Substitutions in a nanobody designed against ChrR

The target is the transcription negative regulator ChrR from a Candidatus Rokubacteria bacterium: MATPPVSIFVEAEKVPWVERRPGVFWKTLWEDADGRHKAVLMRYDKGAVIPRHRHVGDEQIWVLEGAVGDDAGVCTAGNYARRPPGCVHTVTSPSGALVLAVISGPTEPV

The starting binder is a nanobody: QVQLQESGGGLVQAGGSLRLSCAASGSIADAALVGWYRQAPGKEREFVATILRDGLILYADSVKGRFTISRDNAKNTVYLQMNSLKPEDTAVYYCAVDLMYDIDGDYGVSYWGQGTQVTVSS

Co-folded model of the target and the binder:
């Protein structure tokens, strides 16, 4: 190759929101060629729920606004949570949230 | 593919009651979530009530104690009993079902009804 790879910059405001579940929206900021690794902004409307699921892959989140929680606790703005492979939970956001997620692999319903 | 059809909306005086129904064209017994959402003119759609497959029921704070969500799996129908209605409850009410099939991360298959208008006069 004649040219090394360079930084990739994304203007998040130009990426559209896509509703993945009722009240849960994604903006894909980046994903690799086969879609197994992603960086995603997630928006939870007030009262949004991601029903019970198992993480087959790994998910790391940073909460930018609001909060998300499950039976193990609540992650508030400015804080970090990790869903290691095998994690099973229901995610709720009574107040709504904006979250940056880095995802390596899928989830599955249980 | 599931089609959803809401019914039971209409005009009602403040303090009155309505019961909304959402009939599904196929089985919703194994849906990860069934629920009701509403949208008033010029506002974002907001959560009203949901039933999760594990039996958890959630309500928006604004409707707790006044609205009751239920389902009848034999009829593939979801209900919303709305009591003590207020003018602020005026909106188009939508039924939603989330089947939650994992295809590409948390991607699932969700369906929305066409909506039924509820108007609460003061």
């Amino acid at each position: 190759m004649a040219t090394p790879p360079v930084s990739i910059f994304v203007e998040a405001e130009k990426v559209p929101w896509v509703e993945r579940r009722p009240g849960v929206f994604w903006k894909t900021l980046w994903e690799d060629a086969d879609g197994r690794h992603k960086a995603v902004l997630m928006r939870y409307d007030k009262g949004a729920v991601i029903p019970r699921h198992r993480h087959v892959g790994d998910e790391q989140i940073w909460v930018l606004e609001g909060a998300v929680g499950d039976d193990a606790g609540v992650c508030t703005a400015g804080n970090y949570a990790r869903r290691p492979p095998g994690c099973v939970h229901t995610v709720t956001s009574p107040s709504g949230a904006l979250v940056l997620a880095v995802i390596s692999g899928p989830t599955e319903p249980v | 593919q599931v089609q959803l059809q809401e019914s039971g909306g209409g005009l009602v005086q403040a303090g009155g009651s309505l019961r909304l129904s959402c009939a599904a064209s196929g089985s919703i017994a194994d849906a990860a979530l069934v629920g009701w959402y509403r949208q008033a003119p010029g506002k974002e759609r907001e959560f009203v009530a949901t039933i999760l497959r594990d039996g958890l029921i959630l309500y928006a704070d604004s409707v707790k104690g006044r609205f009751t969500i239920s389902r009848d799996n034999a009829k593939n129908t979801v209900y919303l009993q709305m009591n003590s209605l207020k003018p602020e409850d005026t909106a188009v009410y939508y039924c939603a079902v989330d089947l939650m099939y994992d295809i590409d991360g948390d991607y699932g298959v969700s369906y929305w009804g066409q909506g039924t208008q509820v108007t609460v006069s003061s």

The site includes the target's strand residues E19 to R21, the loop proline P22, and a nonpolar patch at V49 and P51. Numbering runs sequentially along each chain, with no antibody scheme. All structures and binding effects here come from computation, not measurement. Each step is compared with the parent, the best design so far, and a substitution carries forward only where stated.

Problem: Does L to Y at position 58 improve the binder's affinity?

Solution: No, predicted affinity drops sharply. In CDR2, L58 rests on target V49, whereas the tyrosine variant has no reliable pose. The ring may be too bulky there.

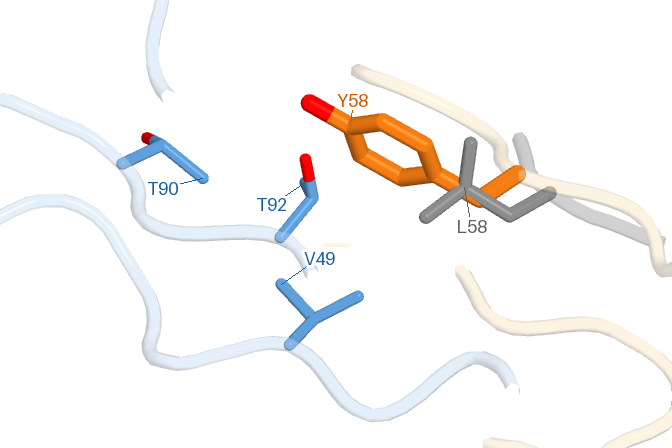
L to Y at position 58 near target V49, with the old side chain gray, the new one orange and target residues blue. Throughout, dashed lines are the polar contacts of just the one model drawn; a bond that most other predictions lack is treated as absent in the text.

Problem: Would you keep or drop a CDR3 variant with D to N at position 104, G to V at 108 and S to I at 110?

Solution: Keep it; predicted binding improves, and it becomes the parent. Binder S110 met only target P22, while isoleucine spans E19 to P22, plausibly burying more surface. Position 108 stays marginal and N104 makes no steady contact, but no substitution can be credited alone.

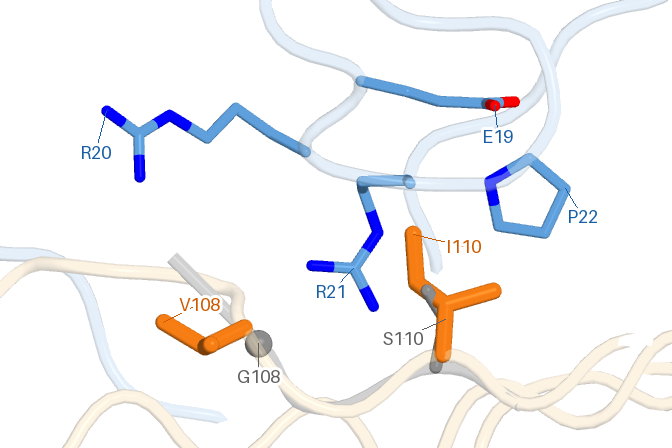
S to I at position 110 and G to V at 108, with target E19 to P22.

Problem: Is L to Y at position 52 neutral for binding?

Solution: No, it is predicted to be highly detrimental. This CDR2 leucine also lies against target V49. With tyrosine the complex cannot be modelled confidently, suggesting a poor fit.

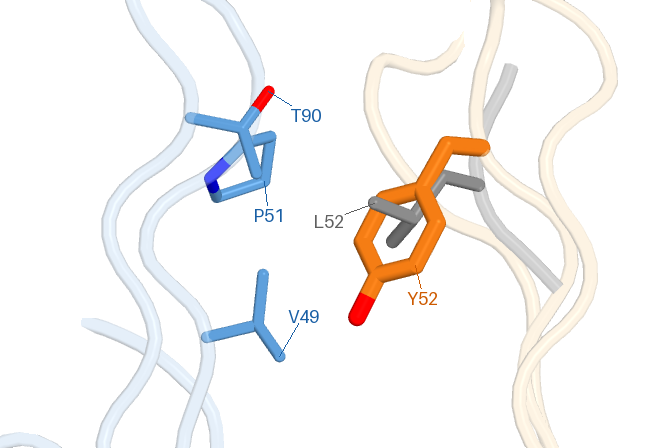
L to Y at position 52, with target V49 and P51.

Problem: If the parent acquires L to M at position 33, which way does binding move?

Solution: Far downward, as predicted. L33 in CDR1 sits against target P51, but methionine meets P22 instead. Leucine's branched shape may suit P51 better.

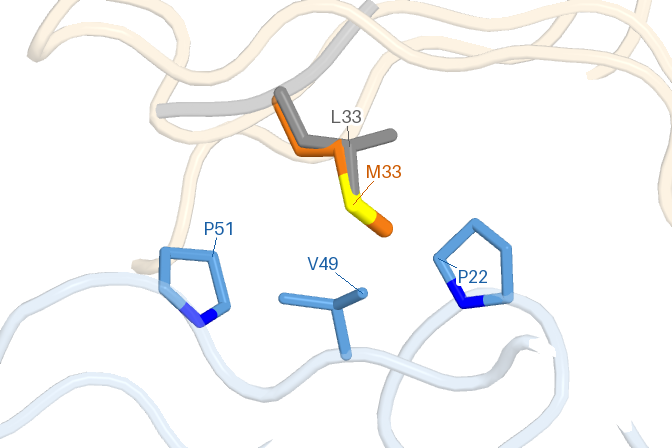
L to M at position 33, with target P22 and P51.

Problem: Is I to D at position 110 tolerated without loss of affinity?

Solution: No, much predicted affinity is lost. Isoleucine covers target E19 to P22, and aspartate leaves no dependable pose. A short, charged side chain probably cannot replace that nonpolar cover.

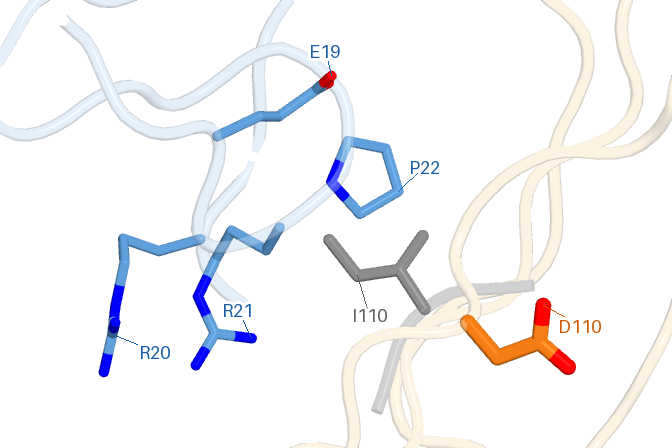
I to D at position 110, with target E19 to P22.

Problem: Can you tell whether A to I at position 96 improves affinity?

Solution: Predicted affinity drops steeply. A96, at the base of CDR3, grazes target P22, and the isoleucine variant cannot be placed reliably. There may be little spare room.

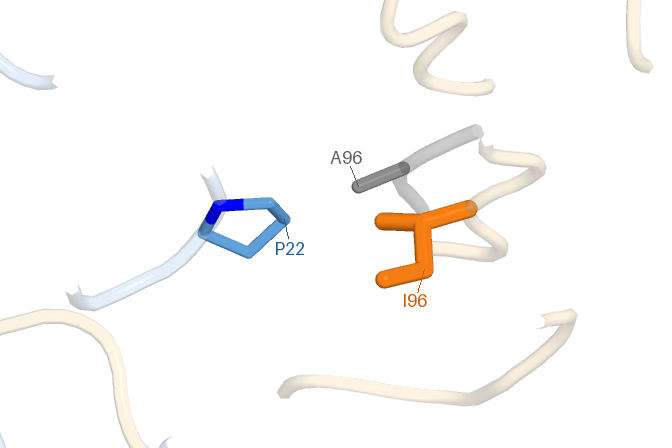
A to I at position 96, with target P22.

Problem: Would you keep or drop D to W at position 54, L to W at 58 and D to A at 106 together?

Solution: Drop them; predicted binding suffers badly, with no trustworthy pose. In the parent, D54 brushes target R52 and T90, D106 brushes R20, and L58 covers V49. Another ring at 58 is suspect, though not isolated.

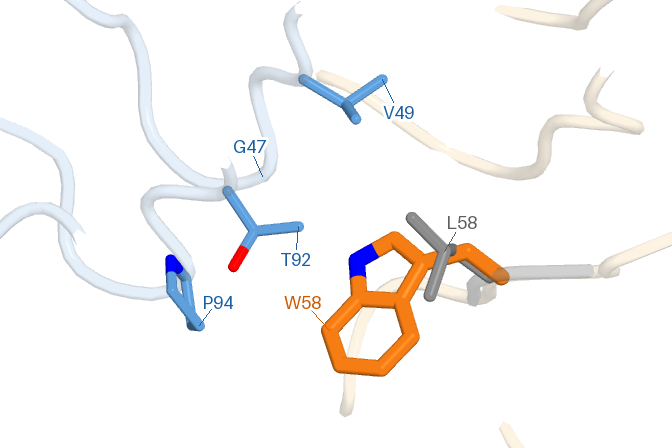
L to W at position 58 near target V49, with the variant laid onto the parent's pose.

Problem: Are A to L at position 32, M to T at 100 and Y to V at 101 jointly neutral?

Solution: Yes, about neutral in the prediction. Binder L32 keeps alanine's contact with target P51 and adds P109. T100 gives up methionine's packing against R21, P51, H53 and P109, and neither residue at 101 makes steady contact. Gains and losses may cancel.

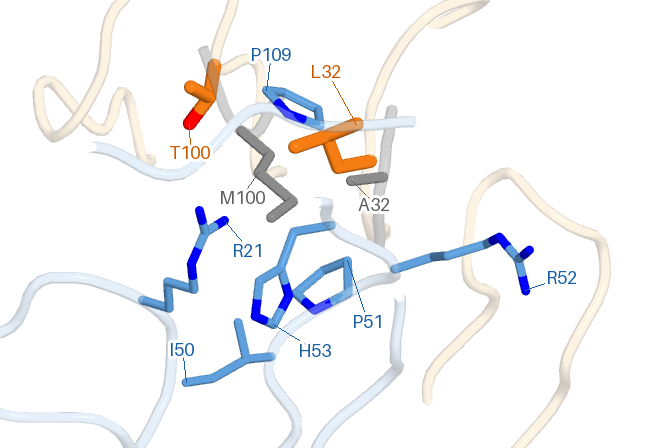
M to T at position 100 and A to L at 32, with target R21, P51, H53 and P109.

Problem: Supposing the parent gains R to Y at position 53, where does binding go?

Solution: Probably nowhere; the prediction stays about flat. Tyrosine keeps this CDR2 arginine's hydrogen bond to the target's V110 backbone, adds one to R52's backbone, and lies against P51 and R52. Binder M100 loses target P51 and H53, perhaps offsetting this.

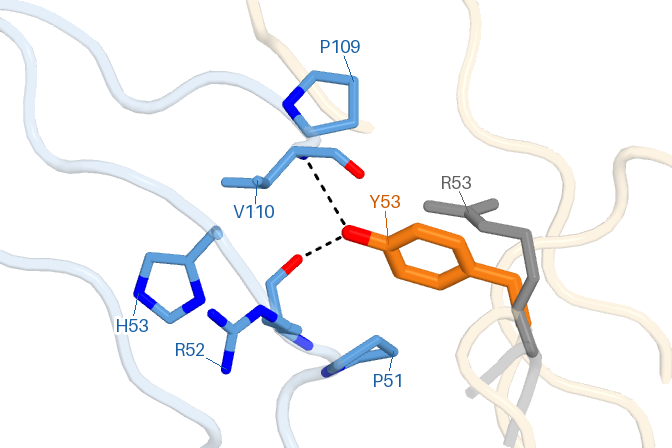
R to Y at position 53, with target P51, R52 and V110.

Problem: Is D to Y at position 102 tolerated?

Solution: No, predicted affinity is lost. This CDR3 aspartate skims target T107 to P109, while tyrosine settles against P109. The contacts do not explain the loss.

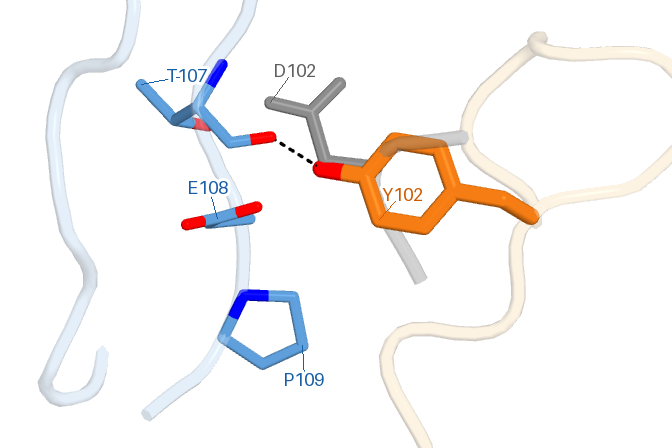
D to Y at position 102 near target T107 to P109, with the old binder laid onto the new pose.

Problem: Does I to G at position 110 improve affinity?

Solution: No, predicted affinity plunges, and the pose becomes uncertain. Glycine has no side chain to cover target E19 to P22, again suggesting that nonpolar bulk matters here.

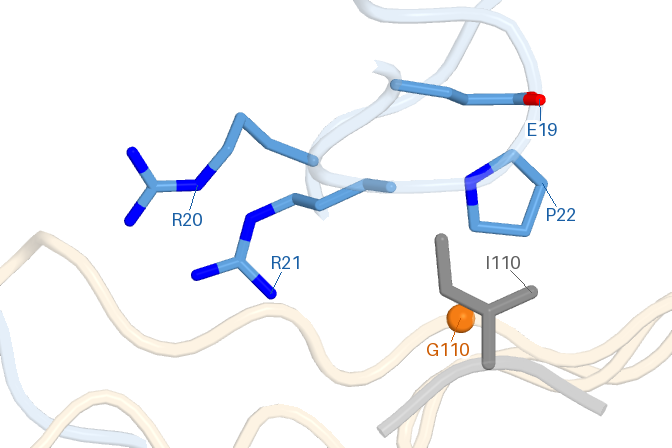
I to G at position 110, with target E19 to P22.

Problem: Would you keep or drop R to S at position 53, D to Y at 54 and L to M at 58 together?

Solution: Drop them; predicted binding suffers greatly, and no reliable pose emerges. They replace the residues that hydrogen-bond to target V110, brush R52 and T90, and cover V49, so the blame cannot be assigned.

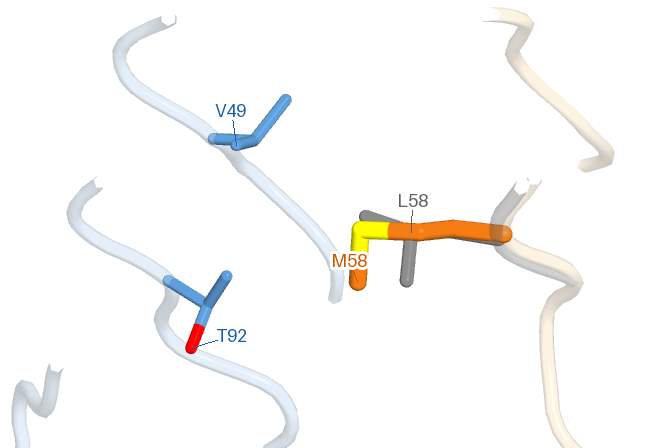
L to M at position 58 near target V49, with the variant laid onto the parent's pose.

Problem: Is L to M at position 52 neutral?

Solution: No, it is predicted to be detrimental, though less so than tyrosine. Methionine keeps target V49 and adds P51, so leucine's shape seems to matter more than extra reach.

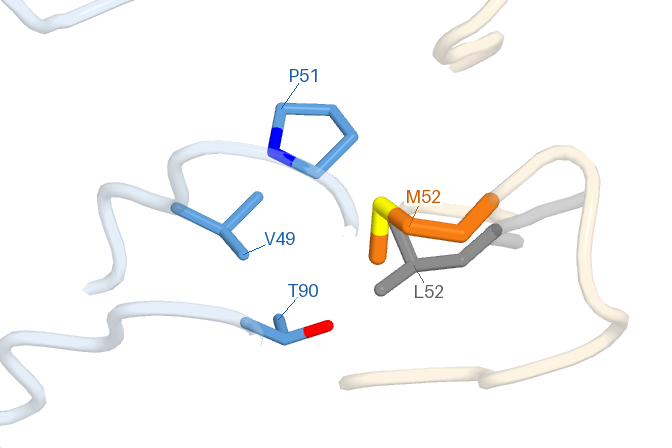
L to M at position 52, with target V49 and P51.

Problem: Given L to E at position 33, which way would binding move?

Solution: Steeply downward, by prediction. Leucine's contact with target P51 gives way to an uncertain pose. A carboxylate is probably a poor partner for the nonpolar proline ring.

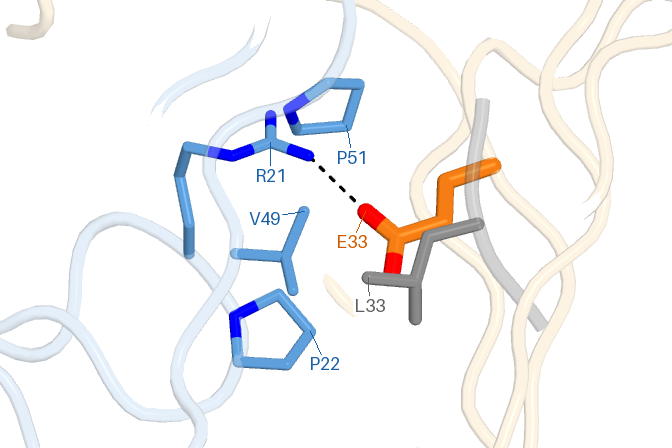
L to E at position 33, with target P22 and P51.

Problem: Is G to S at position 105 tolerated?

Solution: Yes, predicted affinity even improves, making this the parent. The CDR3 glycine grazes target P106, and serine grazes W26. Binder L52, D102 and I103 gain contact with target P51, P106 and I50 respectively, while binder R53 loses its hydrogen bond and M100 some packing. Serine may help by reshaping the loop.

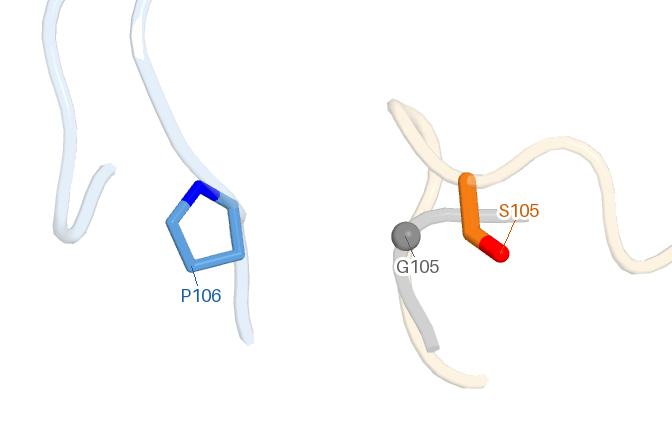
G to S at position 105, with target P106.

Problem: Does R to I at position 53 improve affinity?

Solution: No, predicted affinity drops. Arginine now only brushes target P109 and V110, and isoleucine makes no lasting contact. Since tyrosine was tolerated earlier, reach and a polar tip may help.

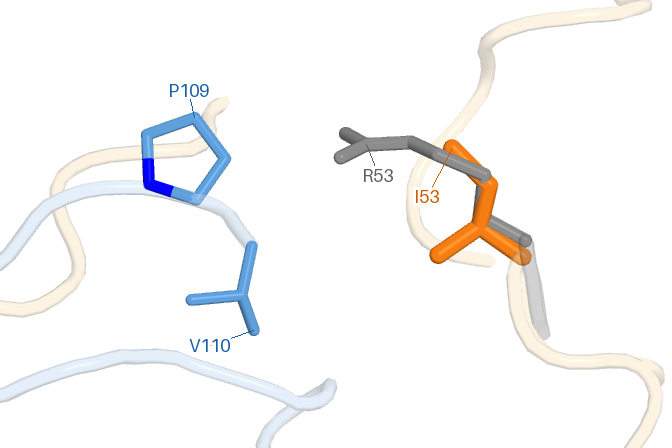
R to I at position 53, with target P109 and V110.

Problem: Would you keep or drop M to T at position 100 on its own?

Solution: Keep it; predicted binding improves, giving a new parent. Methionine lies against target R21 and P51, whereas threonine only skims R20 and R21. Binder Y101 gains target E108, and N104 gains W26 but loses a backbone hydrogen bond to K38. The smaller residue may let CDR3 settle better; its earlier neutral result involved another parent and other substitutions.

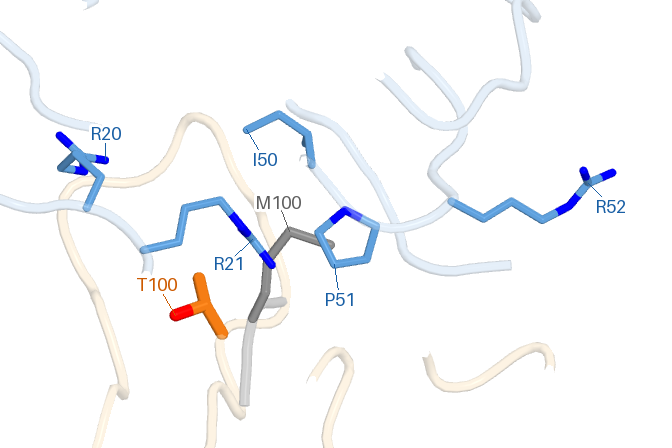
M to T at position 100, with target R20, R21 and P51.

Problem: Is Y to V at position 101 neutral?

Solution: Yes, roughly neutral as modelled. Tyrosine contacts target E108 and P109, and valine keeps only P109, so the ring appears dispensable.

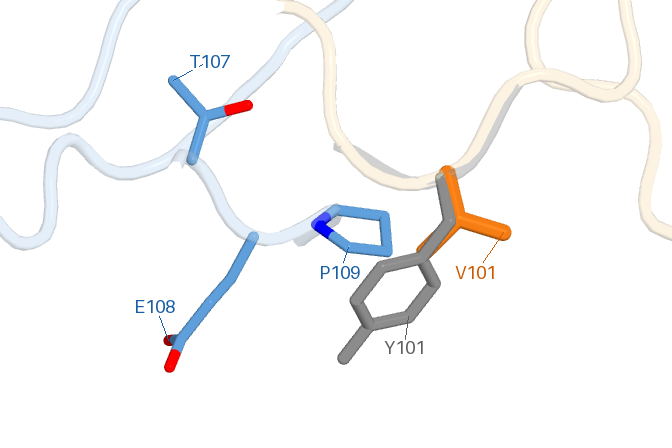
Y to V at position 101, with target E108 and P109.

Problem: If the parent acquires Y to V at position 101, I to V at 103 and N to D at 104, where does binding go?

Solution: Downward, in the prediction. Binder V101 only grazes target P109. V103 loses isoleucine's close fit against target R21, I50 and H53 and its backbone hydrogen bond to T107. D104 trades asparagine's contacts with target W26, I103 and G105 for P106. As V101 alone is neutral, the other substitutions are the likelier cause.

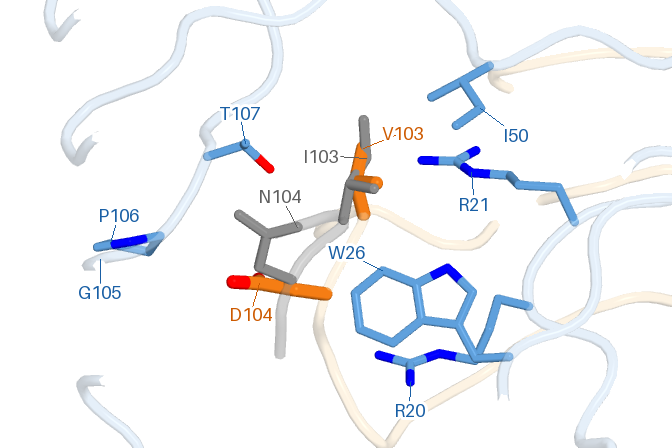
I to V at position 103 and N to D at 104, with target R21, W26, I50 and P106.

The best design carries T100, N104, S105, V108 and I110, and is predicted to bind far better than the start, with a confidently modelled interface: QVQLQESGGGLVQAGGSLRLSCAASGSIADAALVGWYRQAPGKEREFVATILRDGLILYADSVKGRFTISRDNAKNTVYLQMNSLKPEDTAVYYCAVDLTYDINSDYVVIYWGQGTQVTVSS

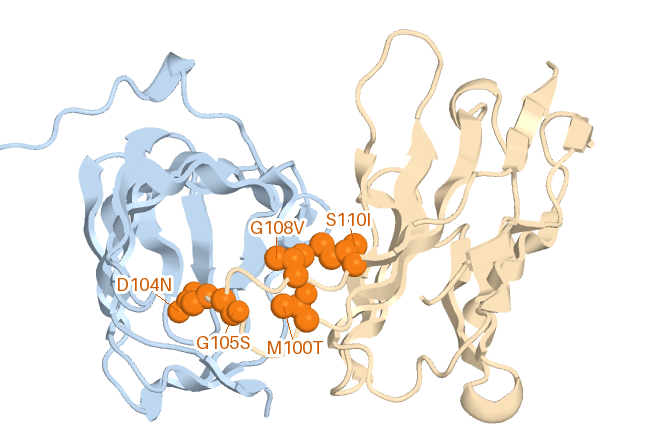
The final complex, with the target pale blue, the binder pale orange and side chains that differ from the start as orange spheres.

The predictions favor leucines at binder positions 33, 52 and 58 against target V49 and P51. Around target P22, they favor a small residue at 96 and a sizeable nonpolar one at 110, alongside framework Y37 and W112.

In the final model, binder D98 forms a salt bridge with target R21, D106 with R20 and K38, and R45 with E19, though none is tested alone. CDR3 fares best with threonine at 100, serine at 105, and D102, I103 and N104 hydrogen-bonding to target T107 and G105. Position 101 accepts tyrosine or valine, and 53 appears to prefer a long side chain with a polar tip.

The predictions argue against rings at 52, 58 or 102, methionine at 33 or 52, acids at 33 or 110, glycine at 110, and extra bulk at 96.